Designing a minibinder against the copper chaperone PCu(A)C

The starting design is a 90-residue helical minibinder that lays its second and third helices against the copper chaperone PCu(A)C from a Gemmatimonadota bacterium. Every structure and binding effect described here is computed, not measured.

Target: MRAPHLPLALLLALGACKSGPPVASATLGDLRITEGFAFRPITPASGAAYFRVRNTGSVADTLLEASSPITKGAMFHGGDMAHVDAIPLPPGGELWLKPGGTHLMLSDYSPRPEAGDSLPVTLRFAHAGSITLKLPVRRYNQ

Starting design: MKKKEKLKKEVKELKEELKEVLKAYEELLKIVIERGDEKVEEEIKEVIKELKKLLKEIEKGGVNSEEKLQTYKAYLQILKWEYIIRKKKQ

Computed backbone of the complex, before any changes:
């Protein structure tokens, strides 16, 4: 006797929710922000955060700085750990902070976030203005 | 070409750099213990524990992709920066 359980099979077909680790995304004017996340800092002294920004507009912009209400310091570093000043975003341009490359260095956390928390980070752009991302926090060795 | 051999070379370099950073933190721990700063001591011990775990993972061949290599290089670079900042405070 075959009993078709089409409702259950249809629900299982929606299992496409199997995806990679969560990331933050946002839109700020013509800026499309994606791939946002942070690693859980090992100590409160320092940690890193990452995101991608695309300028889909016709007006040049510049990422001027970042901050977080739970850290005392924030600065951009290149993959060589040299300080990076403001980052230009020409029309059609892109910036991708990722492990092994340019990153947002955060320092002196209070409190230190745990994996699974959201880390608030505010980005300030010269043209588009400011936006606060809620970055998912993950472990390095997840 | 030789992507697999390139990865093995970079993993070996990561392992050697990790050993140097671990040794640096172990020496810093001795200084911190002598000064009696218990909060900093606990934080340095946590870094040492994590570096040893990563070293064991590398020794077991667990760093087997470019993505994981770049993640662990980034992790080590953050801890190297932190070491410099903490050492200046001594």
């Amino acid at each position: 006797m075959r009993a078709p359980h089409l409702p259950l099979a249809l629900l299982l077909a929606l299992g496409a929710c199997k995806s990679g680790p969560p990331v933050a995304s946002a839109t700020l004017g013509d800026l499309r922000i994606t791939e946002g996340f942070a690693f859980r800092p090992i100590t409160p002294a320092s940690g890193a955060a990452y995101f991608r920004v695309r300028n889909t507009g016709s007006v040049a912009d510049t990422l001027l700085e970042a901050s977080s209400p739970i850290t005392k310091g924030a600065m951009f570093h290149g993959g060589d750990m040299a300080h990076v000043d403001a980052i230009p975003l020409p029309p059609g341009g892109e910036l991708w902070l990722k492990p092994g490359g340019t990153h947002l260095m955060l320092s002196d956390y209070s409190p230190r976030p745990e994996a699974g928390d959201s880390l608030p980070v505010t980005l300030r752009f010269a043209h588009a203005g400011s936006i606060t991302l809620k970055l998912p926090v993950r472990r390095y060795n997840q | 070409m030789k992507k697999k051999e390139k990865l093995k070379k970079e993993v070996k370099e990561l392992k050697e750099e990790l050993k140097e950073v671990l040794k640096a933190y172990e020496e810093l721990l001795k200084i911190v213990i002598e000064r009696g700063d218990e909060k900093v001591e606990e934080e340095i011990k946590e870094v040492i524990k994590e570096l040893k775990k990563l070293l064991k993972e590398i020794e077991k061949g667990g760093v087997n992709s470019e993505e994981k290599l770049q993640t662990y290089k980034a992790y080590l670079q953050i801890l190297k920066w932190e070491y410099i900042i903490r050492k200046k405070k001594q």

Binder helix 3 supplies most of the interface. Its T71, Y72 and Y75 gather around target Y140, while its I78 and W81 rest on strands bearing target S46 and M105. Binder E82 and R86 hydrogen-bond to target T43, in a loop that helix 2 also flanks. Each mutant is made from the running best binder, initially the starting design.

1. Binder E46 forms a salt bridge with target R112, and binder T71 lies against target F39 and Y140. What do E46L and T71A do together?

Prediction: Binding is about unchanged in the calculation, and neither edit is kept. L46 only grazes target I42, while A71 retains just F39. Neither the salt bridge nor the threonine's contact with Y140 appears essential.

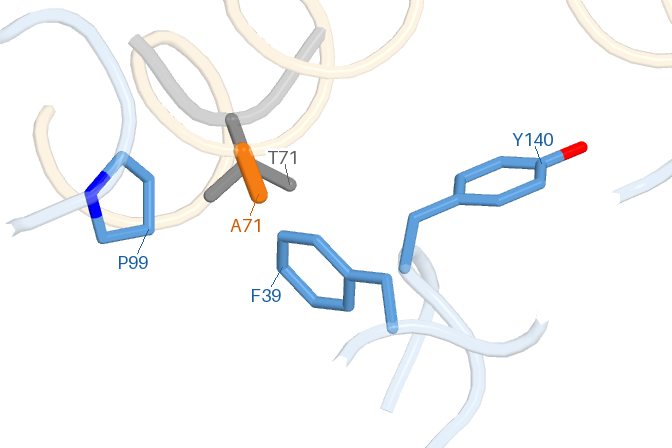
T71A beside target F39, P99 and Y140, with the old side chain gray, the new one orange and target residues blue. Here and below, any dashes link polar atoms that lie close in one sampled model; the text goes by what most predictions agree on, which may be fewer bonds.

2. Binder V47 brushes target I42 and T43, while binder E82 hydrogen-bonds to target T43 and S46. How does V47S with E82P fare?

Prediction: The mutant ranks far worse and is dropped. S47 sits against target I42, but P82 makes neither hydrogen bond, and binder R86 also loses its bond to T43. Lost polar anchoring and proline's tendency to distort a helix are likely causes, though V47S may contribute.

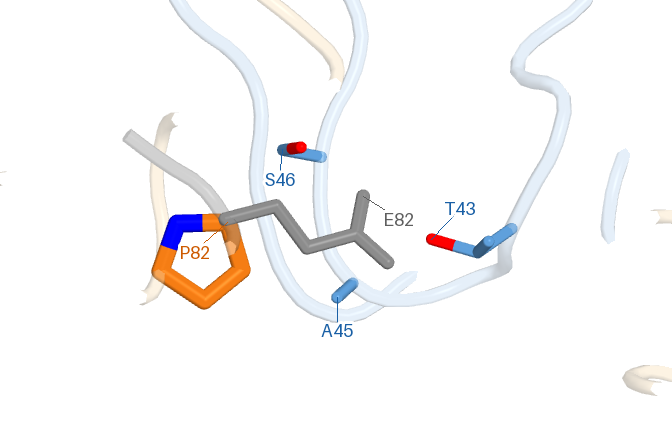
E82P with target T43, A45 and S46.

3. Binder E50 leans on target I42, and binder I78 covers target S46, A48 and M105. What follows from E50L and I78L?

Prediction: Predicted binding is weaker, so the starting design stays. L50 touches target I42 and Y140, and L78 trades target S46 for G47. Binder Y72 also leaves target N141. Leucine's shape may suit the strands less well, or position 50 may prefer a polar group; the pair cannot separate these explanations.

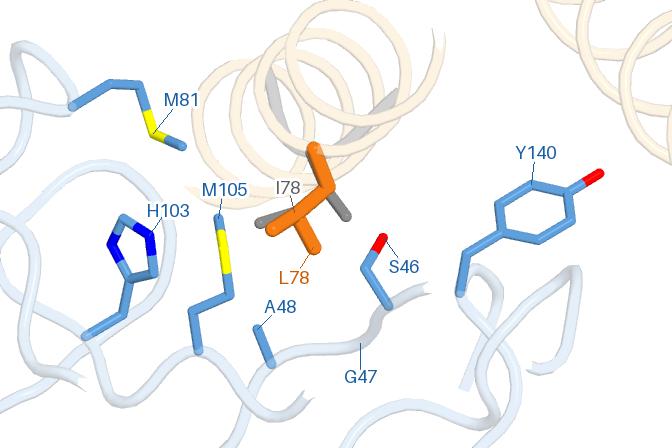
I78L among target S46, G47, A48 and M105.

4. On helix 3, Q70 skims target P99 and G100, and R86 hydrogen-bonds to target T43. What is the effect of Q70S plus R86E?

Prediction: The pair is strongly disfavored by the calculation and is discarded. S70 keeps the same light contacts, but E86 has no stable partner, and binder I78 slips off target A48. The charge reversal, with its lost bond to T43, is the likelier cause, although it is not tested alone.

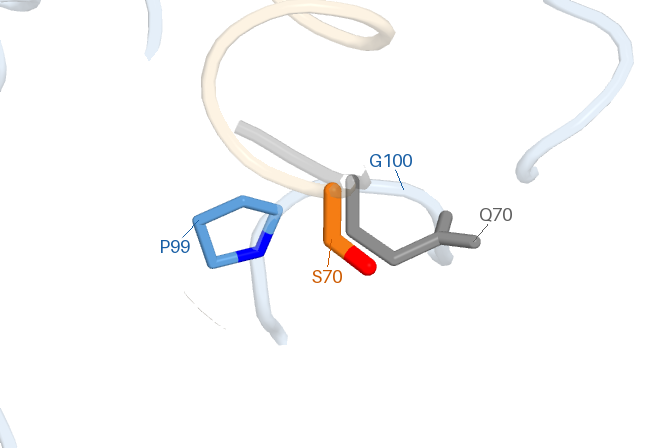
Q70S near target P99 and G100.

5. On helix 2, E46 pairs with target R112, while L54 has no lasting contact with the target. Where do E46L and L54M leave the design?

Prediction: This mutant is predicted to bind better and becomes the running best, carrying both edits forward. L46 gives up the salt bridge, and M54 reaches target Y140. Binder E50 gains a hydrogen bond to Y140, and binder Y75 gains target F39 and a bond to the target R40 backbone. Since E46L also appears in the neutral mutant 1, flexible methionine settling against the aromatic ring is the more plausible source of the gain.

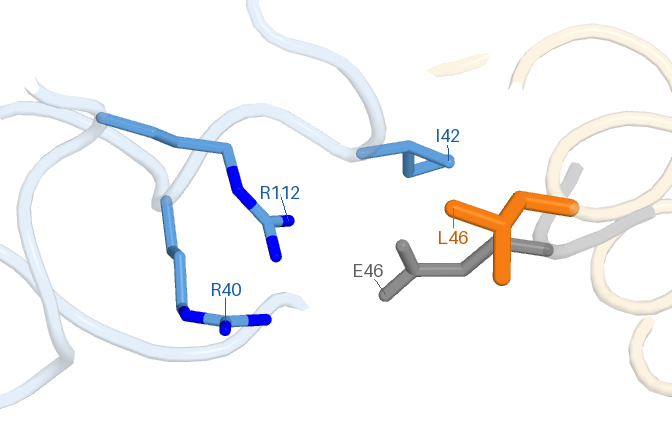
E46L with target R40, I42 and R112.

6. Binder E43, on helix 2, rests against the target loop at T43 and P44. How does E43F compare with the running best?

Prediction: It is predicted to bind far worse, and E43 stays. F43 touches the same two residues, but binder R86 loses its hydrogen bond to target T43, as in mutants 2 and 4. The ring's bulk, or the missing negative charge, may upset the polar arrangement around this loop.

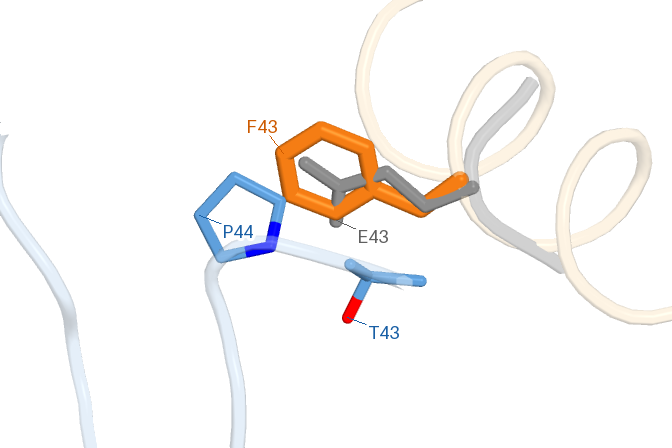
E43F against target T43 and P44.

7. Binder Y75 contacts target F39, I42 and Y140 and hydrogen-bonds to the target R40 backbone. What happens with Y75I?

Prediction: The edit is predicted to strengthen binding and joins the running best. I75 keeps F39 and Y140 but gives up I42 and the hydrogen bond. The contacts alone do not explain the gain; perhaps a compact hydrophobic side chain fits more easily beside the two rings.

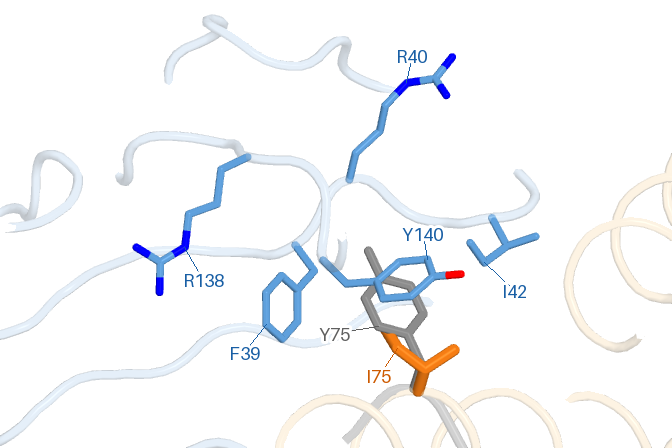
Y75I among target F39, R40, I42 and Y140.

8. Binder K53 just reaches target N141, and binder Y72 lies on target Y140. Do K53Q and Y72L change the ranking?

Prediction: The mutant ranks about the same and is not adopted. Q53 makes no consistent contact, while L72 still meets Y140. Position 72 apparently does not need an aromatic ring for that packing.

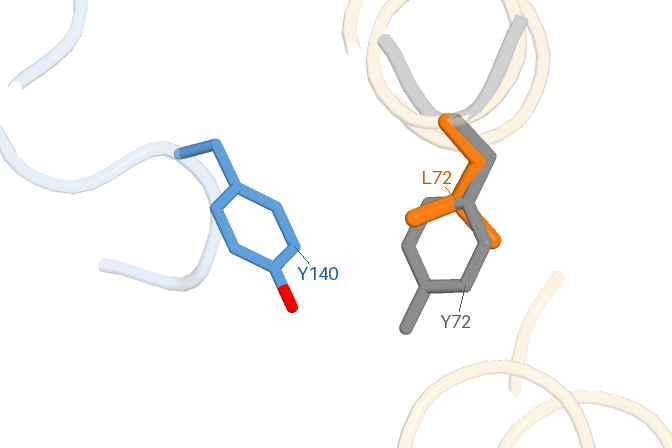
Y72L beside target Y140.

9. Binder L46 makes only glancing contact with target I42. What does L46R do?

Prediction: Predicted binding is essentially level, so L46 remains. R46 lies against I42 and hydrogen-bonds to its backbone, but also brings a positive charge near target R112. The new bond and the repulsion may cancel, or this position may simply matter little.

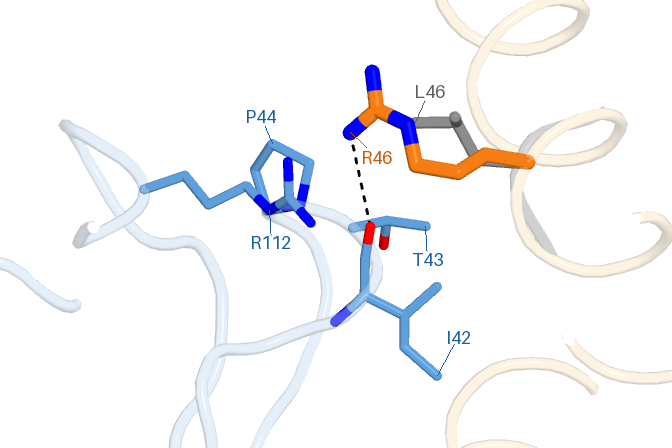
L46R with target I42, T43, P44 and R112.

10. Binder Q77 hydrogen-bonds to the backbone of target G79 and G100 and contacts target M81 and H103. How does Q77L rank?

Prediction: It roughly ties with the running best, which stands. L77 nestles against G79, M81 and H103 without either hydrogen bond. Those bonds may be worth little, as is common when water can satisfy the same groups.

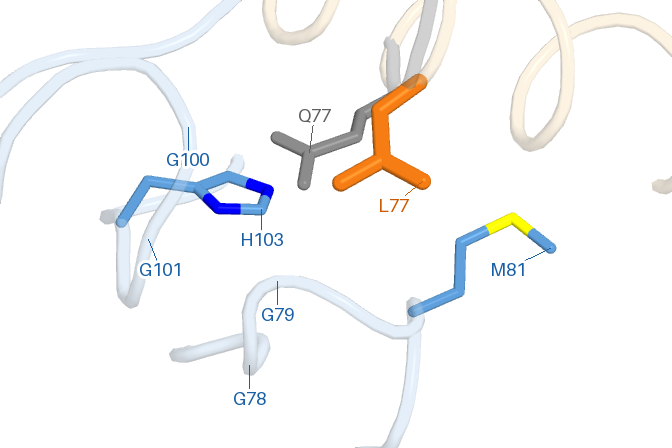
Q77L near target G79, M81, G100 and H103.

11. Binder I78 sits over the target strands at S46, G47, A48 and M105. What comes of shortening it with I78V?

Prediction: The calculation shows no clear preference, and I78 is retained. V78 loses A48 but holds the rest. Valine shares isoleucine's branching next to the backbone, which may preserve the fit better than the leucine of mutant 3.

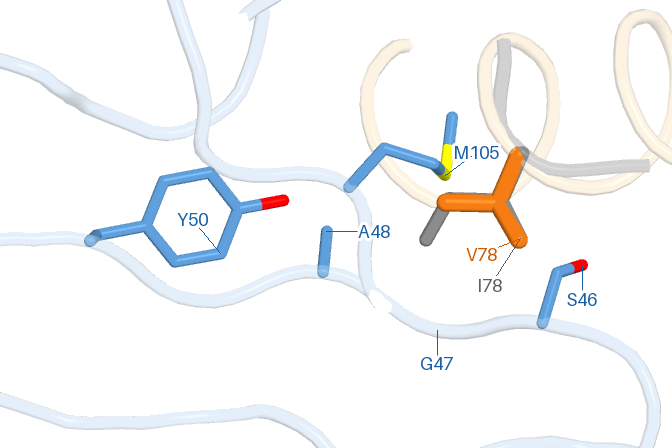
I78V over target S46, G47, A48 and M105.

12. Binder A74 touches target P99, and binder W81 spans target S46, H77, M105 and S107. What is expected from A74L with W81L?

Prediction: The pair is predicted to weaken binding and is set aside. L74 meets target F39, Y50 and H103, while L81 merely brushes target H77 and M81. Binder I75 also loses F39. Leucine probably cannot replace tryptophan's broad face, though crowding at position 74 could share the blame.

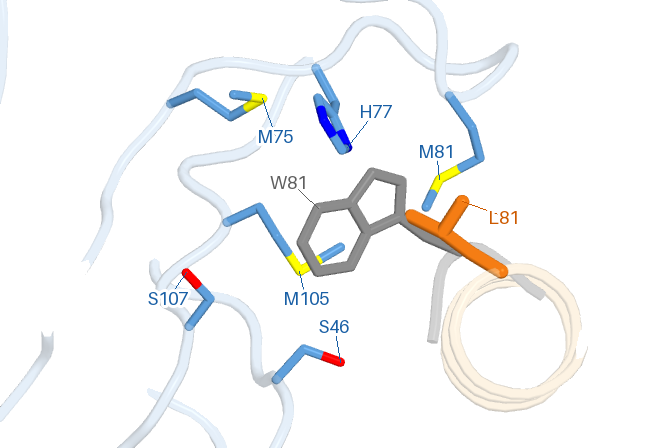
W81L with target S46, H77, M81, M105 and S107.

13. Binder K53 lightly touches target N141, as binder Q70 does target P99 and G100. How do K53R and Q70T fare?

Prediction: Modelled binding hardly moves, and neither edit is carried forward. R53 remains at the fringe of N141, and T70 rests more fully on P99, while binder Q77 loses its bond to G100. Both positions seem peripheral enough to accept similar polar residues.

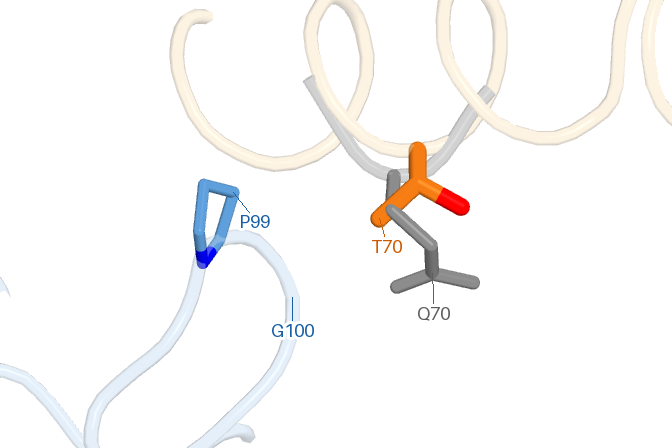
Q70T beside target P99 and G100.

14. Binder V47 grazes target I42 and T43, and binder I75 sits against target F39 and Y140. What does combining V47S and I75F do?

Prediction: The mutant ranks worse, leaving the running best in place. S47 keeps the same faint contacts, and F75 adds target I42. An aromatic ring at position 75 may fit less well, in line with mutant 7, but serine's weak hydrophobic packing at position 47 could also be responsible.

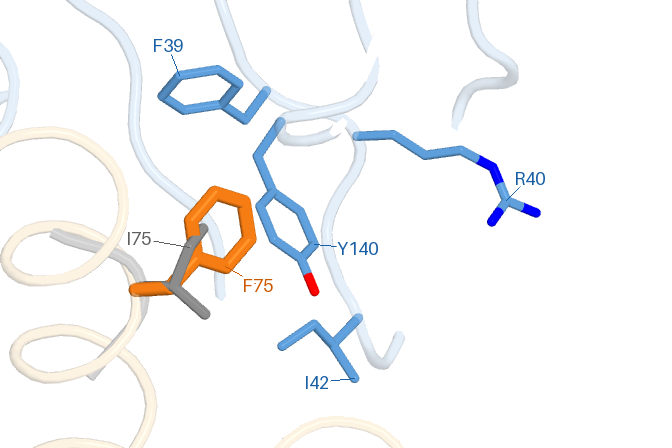
I75F among target F39, R40, I42 and Y140.

15. Binder T71 contacts target F39 and Y140, and binder A74, a helical turn away, contacts target P99. What results from T71S and A74R?

Prediction: Predicted binding is much weaker, and both edits are dropped. S71 keeps its partners, and R74 lies along target P99 and G100. Binder Q77 loses G100, and binder I78 loses target G47. Because mutant 1 tolerates alanine at position 71, a long, charged arginine disturbing the seating of helix 3 is the likelier explanation.

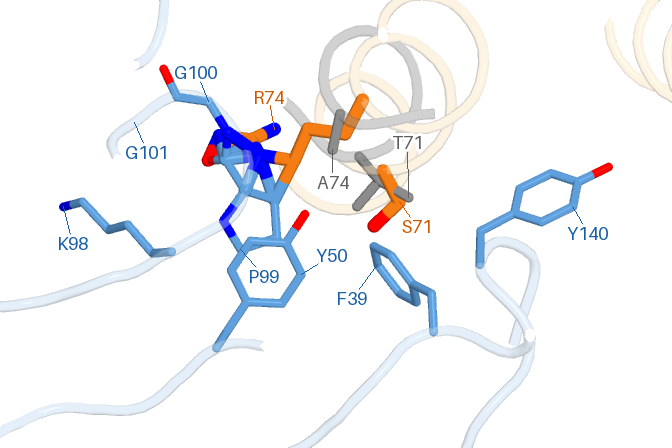
A74R and T71S with target F39, Y50, P99, G100 and Y140.

16. Binder Q77 bonds to the target backbone at G79 and G100 and lies against target M81 and H103. What if Q77G removes its side chain?

Prediction: The ranking is about unchanged, and Q77 stays. G77 retains only a slight touch on M81. Together with Q77L, this suggests that the glutamine adds little despite its many contacts, so its lost bond to G100 probably does not explain mutants 12, 14 or 15.

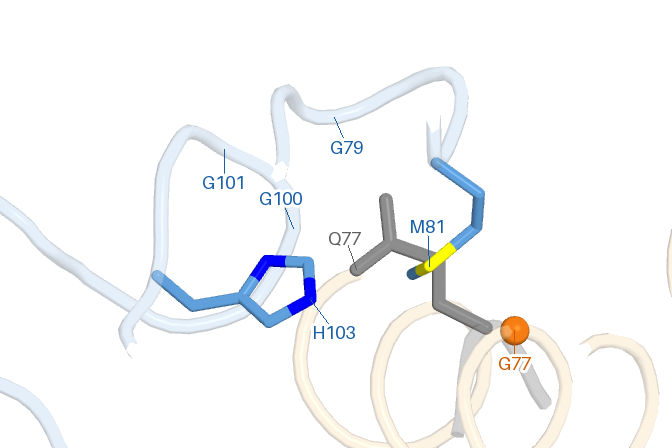
Q77G near target G79, M81, G100 and H103.

The best design overall is mutant 7, which carries E46L, L54M and Y75I. It is predicted to bind far better than the starting design, and its interface is modelled with confidence.

Final design: MKKKEKLKKEVKELKEELKEVLKAYEELLKIVIERGDEKVEEEIKLVIKELKKMLKEIEKGGVNSEEKLQTYKAILQILKWEYIIRKKKQ

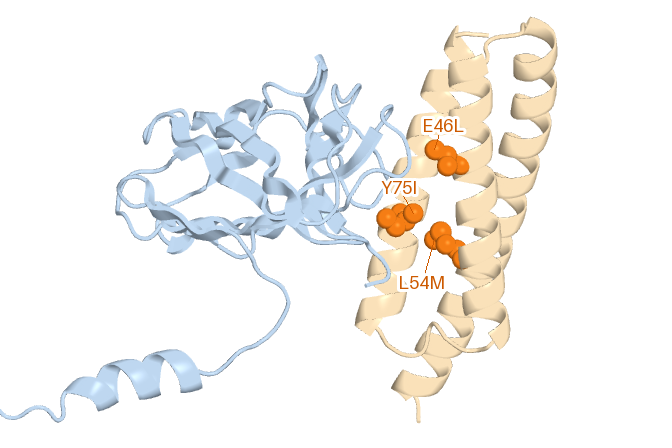
The final complex, with the target pale blue, the binder pale orange and the side chains changed by E46L, L54M and Y75I as orange spheres.

What does this target want from a binder? At the target loop around T43, the predictions favor a polar set of binder residues: E82 and R86 as hydrogen-bond partners, with E43 alongside. Every mutant that loses the R86 bond ranks far worse. Around target F39 and Y140, they favor a compact isoleucine at binder position 75, probably helped by methionine at 54 and a hydrogen-bonding glutamate at 50. Over the target strands, they favor isoleucine or valine at binder position 78 and, judging from paired edits, a broad tryptophan at 81, with a small alanine at 74 beside target P99.

Binder positions 46, 53, 72 and 77 tolerate the replacements tried, and 70 and 71 each accept at least one. The predictions argue against phenylalanine at 43 and aromatic rings at 75. With less certainty, because these edits come in pairs, they also argue against proline at 82, glutamate at 86, bulky residues at 74, leucine at 81 and serine at 47.